User: The target is deoxyuridine 5'-triphosphate nucleotidohydrolase: MPVPTNKSVLQIAKLTQDAIIPTRGSAQSAGLDLYSSEEAWIPALGKFLVKTGLSIALPDGCYGRVAPRSGLSSKHFVDVGAGVIDQDYRGEVKVLLFNFNRVDYHVKKGDRIAQLICEKISIPEIKEVEELSETDRGAGGFGSTGTN
The starting design is a 68-residue minibinder: SEAARAEHRRNGKAFAEIVREQIQLGREEGLSDDLRERLERIVPWAAQVMPESEELRELAAQIRELLQ

Computed backbone of the complex, before any changes:
Amino acid sequence: MPVPTNKSVLQIAKLTQDAIIPTRGSAQSAGLDLYSSEEAWIPALGKFLVKTGLSIALPDGCYGRVAPRSGLSSKHFVDVGAGVIDQDYRGEVKVLLFNFNRVDYHVKKGDRIAQLICEKISIPEIKEVEELSETDRGAGGFGSTGTN
Amino acid sequence: SEAARAEHRRNGKAFAEIVREQIQLGREEGLSDDLRERLERIVPWAAQVMPESEELRELAAQIRELLQ
Repeated sequence: MPVPTNKSVLQIAKLTQDAIIPTRGSAQSAGLDLYSSEEAWIPALGKFLVKTGLSIALPDGCYGRVAPRSGLSSKHFVDVGAGVIDQDYRGEVKVLLFNFNRVDYHVKKGDRIAQLICEKISIPEIKEVEELSETDRGAGGFGSTGTN
Repeated sequence: SEAARAEHRRNGKAFAEIVREQIQLGREEGLSDDLRERLERIVPWAAQVMPESEELRELAAQIRELLQ
């Protein structure tokens, strides 16, 4: 029996000519750089929803997480609003950018504005119960109970 | 380098000043939807981008109080 390959594929379609196919900075990078397909100004202390011009099909068992790039956030006080892309979403991928700075932020076509991470998840059925079984942690929060 | 460390410290202080102004605005004028959303995002963002800043950690606590 051959060993099955678990190679997953992210399918990507361009919706506009200005779209840029996401790129991985190295083979081991968790995320793919997302590029702006448009020019935009994000107002000081404001936000803007930037278009990528892409539609995607995430691999089975994954959702897409839109996450910040370190260079953008640490130097310009710009954050990416958390974005969850369900596996079956086929609309345009857009990136919400928050500008925490007092000056407008200029997004140029082709700028890297975020990263896309394909994350494996489970999607369990929900079962309501009257009581949960106990654990050593219980309601104790972080840290262990009963140590030392 | 010393120059890079100094620039990093200046950026942290400048951002802390911006955050204080937003907290003050919330206290004096109340939390608009936009201001609440911005403050909610600033807390985890600052922890990621400037984890070494005790000043921003203290401001995050003030934000959490204000948002309650």
Where do they meet?

Reply: The binder's first two helices face a patch that includes the target's hydrophobic L45, F77, F98 and F100, along with its polar S73, S74, K47, D79 and R102. All structures and effects on binding here are computed, not measured. Each trial alters the best design so far, called the template.

User: Does R38E make this a better or a worse binder?

Reply: A far worse one, by prediction. Binder R38, on helix 2, hydrogen-bonds to the backbone of target L45 and lies against L45 and F100. With glutamate, the binder cannot be placed reliably. A shorter, acidic side chain probably cannot replace arginine's reach or hydrogen-bond donors.

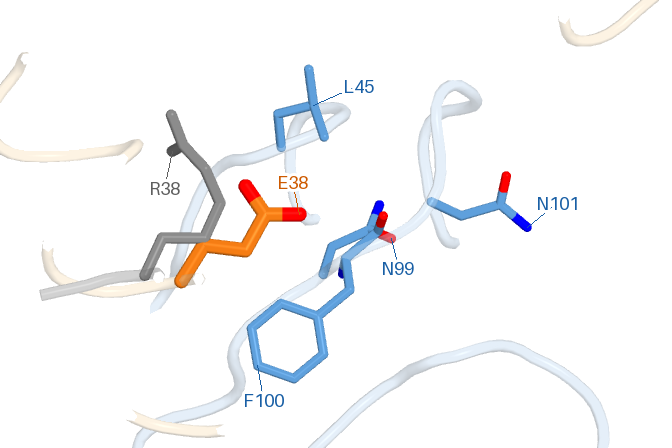
R38E overlaid on the earlier pose near target L45 and F100, with the old side chain gray, the new one orange and target residues blue. In every panel, a dashed line is a polar contact in that particular model; the text counts only contacts that most of the models share.

User: Briefly: Q22F with R41I, and binding?

Reply: The pair is predicted to impair it severely. In the template, Q22 on helix 1 touches target L45, and R41 on helix 2 meets target G81, F98 and F100. The variant has no dependable bound arrangement, and the two effects cannot be separated.

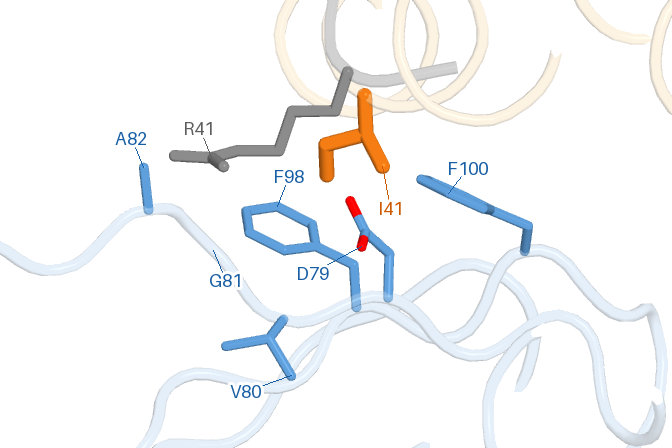
R41I overlaid on the earlier pose near target G81, F98 and F100.

User: Could I42F weaken the interaction?

Reply: Yes, it likely weakens it greatly. Binder I42, on helix 2, rests against target F100. Phenylalanine leaves the docking uncertain, perhaps because its ring is too bulky for that space.

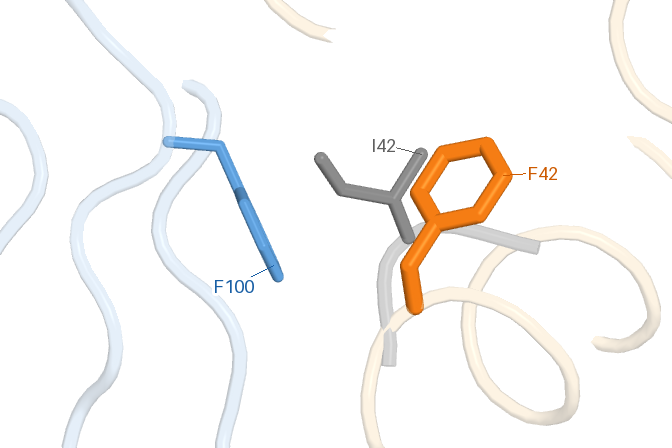
I42F beside target F100.

User: Is the binder better or worse with A14E?

Reply: Better, as modelled, so E14 enters the template. Alanine at this helix 1 position makes no consistent contact, whereas glutamate reaches target F77. Its methylene groups may cover part of the ring while its charge stays in water.

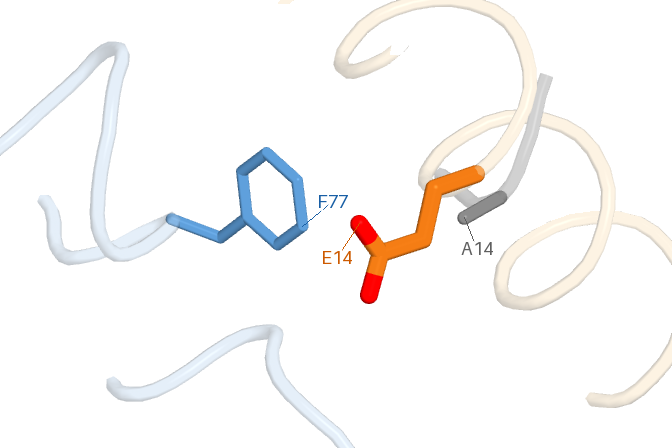
A14E beside target F77.

User: What does R38P do to binding?

Reply: It should impair it badly. No reliable complex emerges to preserve the arginine's contacts with target L45 and F100. Proline cannot donate the hydrogen bond and may also distort helix 2.

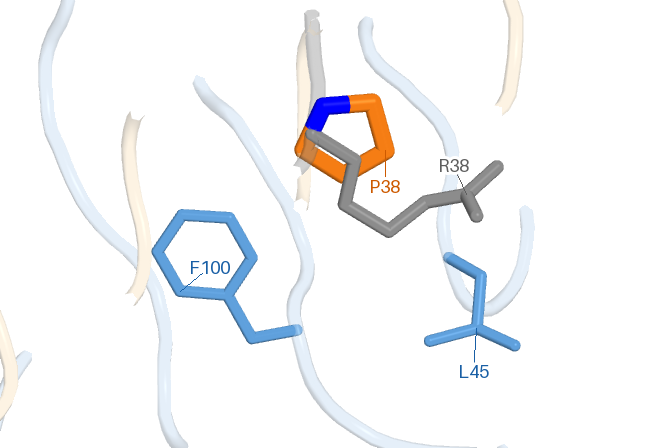
R38P beside target L45 and F100.

User: Could R41I alone weaken the interaction?

Reply: Yes, a large loss is predicted. Isoleucine still touches target F98 and F100, as arginine does, so the contacts do not explain it. Arginine's length or charge may matter.

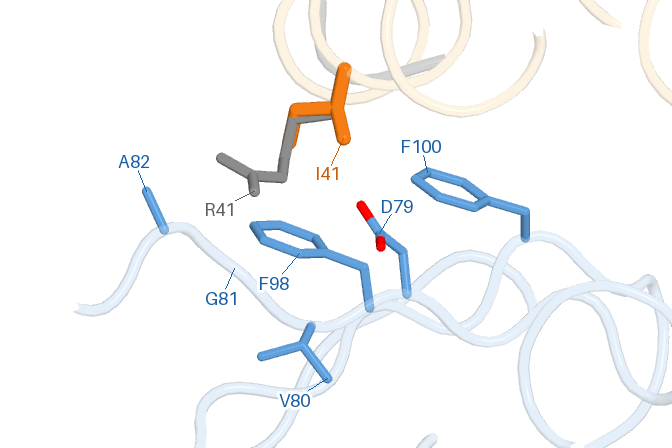
R41I near target D79, F98 and F100.

User: Does W45F give a better or a worse binder?

Reply: A better one is expected, and F45 joins the template. On helix 2, phenylalanine keeps tryptophan's contacts with target S73, F77, D79 and F100 and adds V78. The smaller ring may settle more comfortably among them.

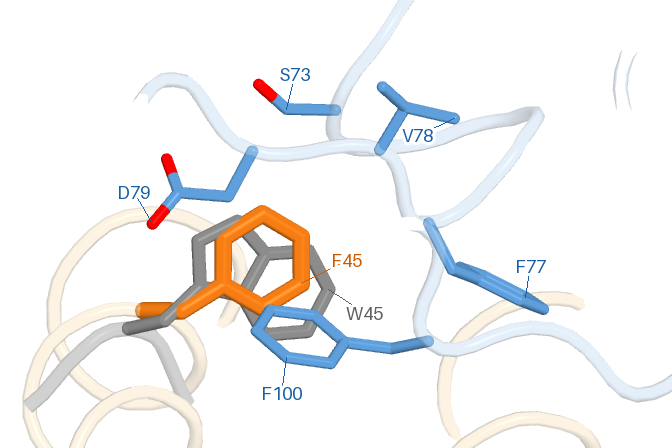
W45F among target S73, F77, V78, D79 and F100.

User: Briefly: R38L and binding?

Reply: It impairs predicted binding. Leucine stays against target L45 and F100 but loses the backbone hydrogen bond. Elsewhere, binder E37 gains packing against target K47, and binder I18 loses touch with target F77. Hydrophobic contact seems to replace only part of what arginine supplies.

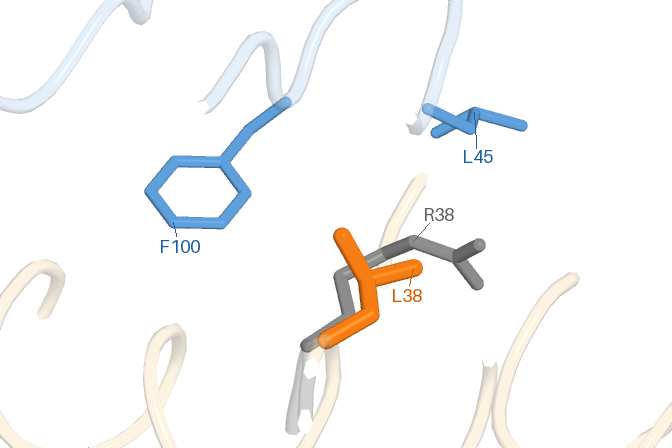
R38L beside target L45 and F100.

User: Could R41V weaken the interaction?

Reply: Yes, it likely weakens it sharply. Valine still meets target F98 and F100, but binder F15 loses its contact with F100. Valine and isoleucine both branch near the backbone and lack charge, and either feature might suit this helical position poorly.

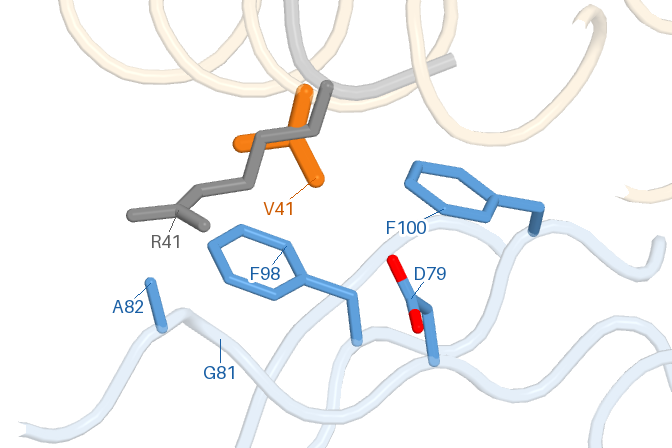
R41V near target D79, F98 and F100.

User: Is the binder better or worse with N11F and E14A together?

Reply: Far worse, by prediction. On the template's helix 1, N11 hydrogen-bonds to the backbone of target S74, and both N11 and E14 touch target F77. The variant has no trustworthy placement. Phenylalanine cannot make that bond and alanine undoes an earlier gain, but each one's share is unknown.

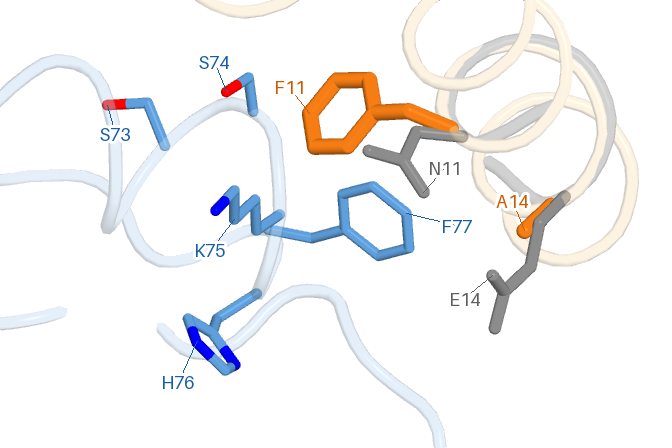
N11F and E14A overlaid on the earlier pose near target S74 and F77.

User: How do R38V and R41V together affect binding?

Reply: They should impair it severely. The template's arginines together cover target L45, F98 and F100, and with two short valines the docking becomes uncertain. This agrees with the single changes at both positions.

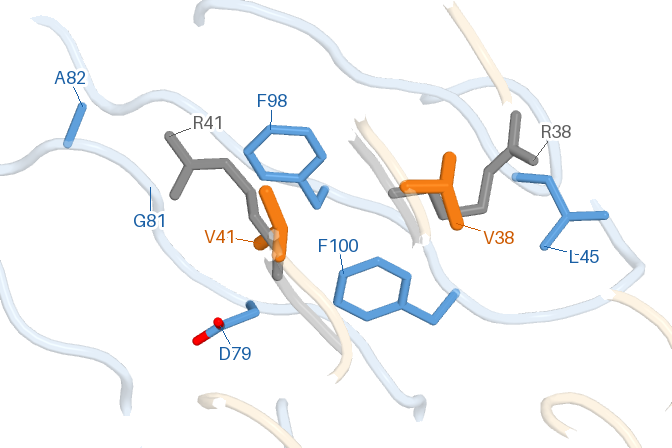
R38V and R41V near target L45, F98 and F100.

User: Could F45N weaken the interaction?

Reply: Yes, a steep drop is expected. Binder F45 sits among target S73, F77, V78, D79 and F100, and asparagine yields no convincing complex. A small polar amide is probably a poor partner for the target's aromatic rings.

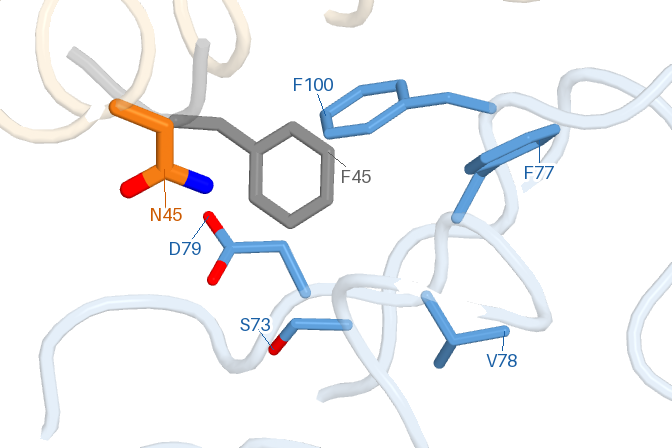
F45N overlaid on the earlier pose near target F77, D79 and F100.

User: Does Q22I make a better or a worse binder?

Reply: A much worse one, as computed. Isoleucine touches target L45 just as glutamine does, while binder E37 loses contact with target F98. That small difference does not readily explain so large a loss.

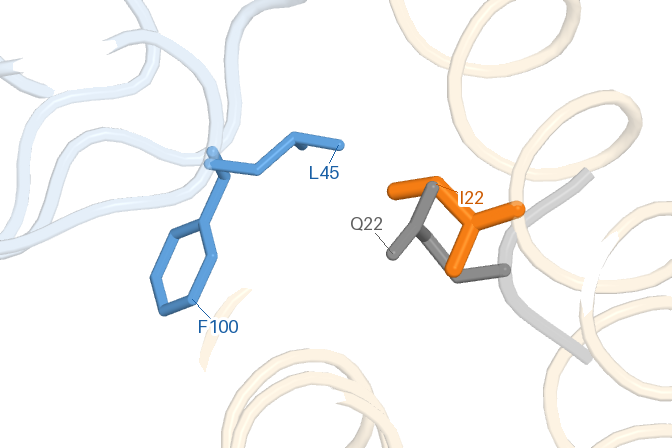
Q22I near target L45 and F100.

User: Briefly: E17D and binding?

Reply: Essentially no predicted effect, so the template keeps E17. This helix 1 glutamate forms a salt bridge with target R102, which the shorter aspartate only grazes. The bridge appears to contribute little.

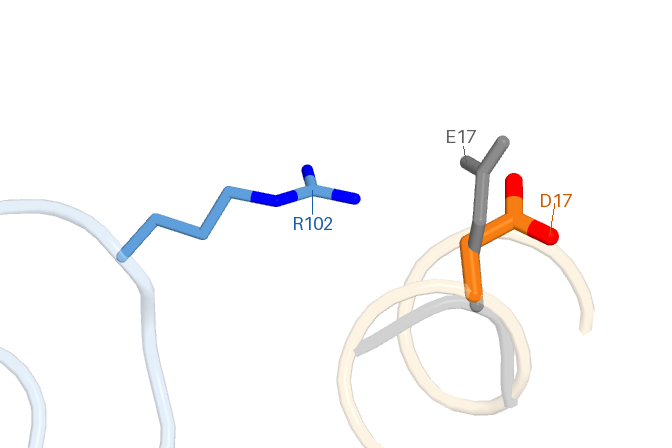
E17D beside target R102.

User: Could F45H weaken the interaction?

Reply: Yes, it likely weakens it greatly. Phenylalanine nestles against target F77 and F100, but with histidine the binder's position is unresolved. Histidine is aromatic yet smaller and more polar, suggesting that the ring here also needs to be hydrophobic.

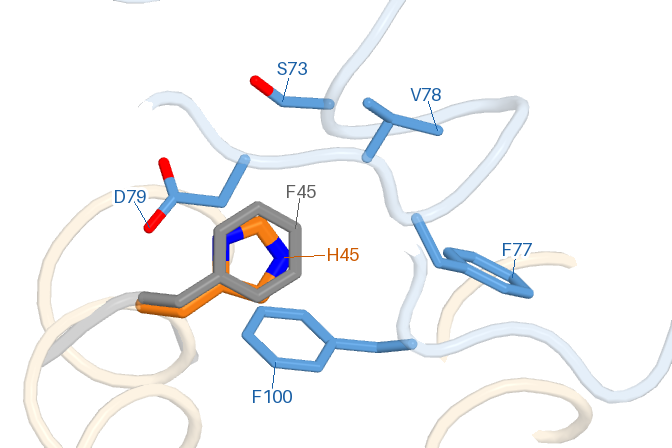
F45H overlaid on the earlier pose near target F77, D79 and F100.

User: Is the binder better or worse with E17G and M50F?

Reply: Better, by prediction, and both enter the template. In a binder loop, M50 only brushes target S74 and F77, whereas F50 lies against both. G17 gives up the salt bridge to target R102. The added ring contact is a plausible cause, though neither change is tested alone.

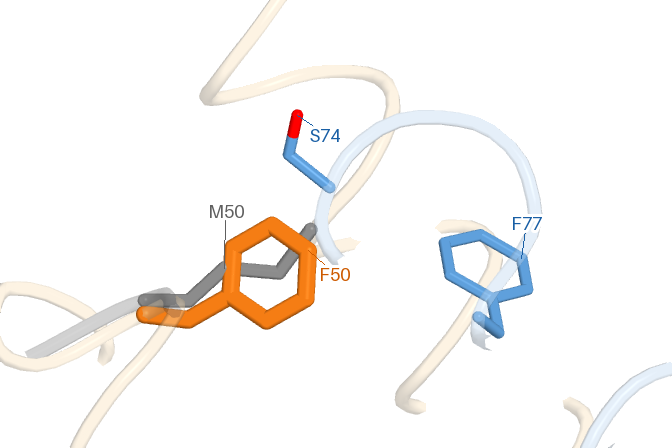
M50F beside target S74 and F77.

User: What do E37D and F50V together do to binding?

Reply: They are expected to impair it. Binder E37, on helix 2, forms a salt bridge with target K47 and touches F98, while aspartate scarcely reaches either. V50 loses steady contact with target S74 and F77, although binder F45 picks up target V78. Either shortened side chain could be responsible.

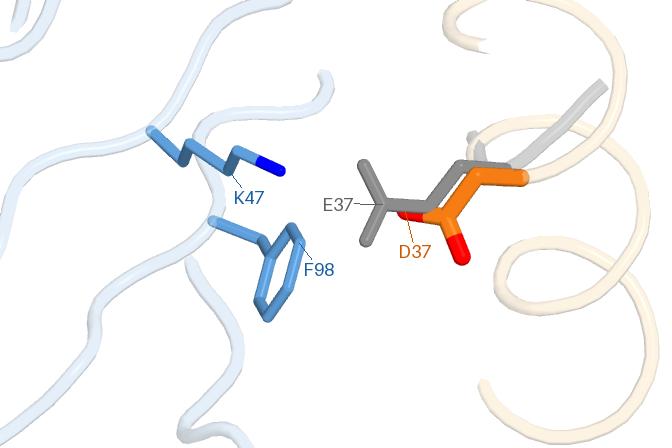
E37D near target K47 and F98.

User: Which design is best overall?

Reply: The one carrying A14E, E17G, W45F and M50F. Its interface is confidently modelled, and it is predicted to bind far better than the start.
Its sequence is: SEAARAEHRRNGKEFAGIVREQIQLGREEGLSDDLRERLERIVPFAAQVFPESEELRELAAQIRELLQ

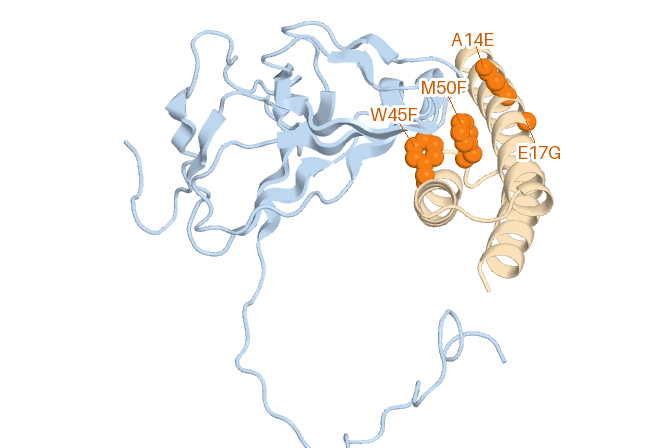
The whole final complex, with the target pale blue, the binder pale orange and side chains that differ from the start as orange spheres.

User: What does this target want from a binder?

Reply: The predictions favor close hydrophobic cover of target F77 and F100. Binder position 45 touches both and does best with phenylalanine, ahead of tryptophan. Binder F15, I18 and I42 add to that cover, as do E14 and F50, though the evidence for F50 comes only from paired changes.

Around this core, they favor polar side chains with enough reach. Binder R38 bonds to the backbone of target L45, binder R41 lies across target F98 and F100, and binder Q22 meets target L45. The best design also keeps hydrogen bonding from N11 to target S74 and salt bridges from E37 and E21 to target K47 and R102, respectively, none tested in isolation. The bridge from binder position 17 appears dispensable.

They disfavor small polar residues at binder position 45, phenylalanine at 42, and glutamate, proline or leucine at 38. Isoleucine at 22 or 41 and valine at 41 also fare poorly, even though those positions face hydrophobic target residues.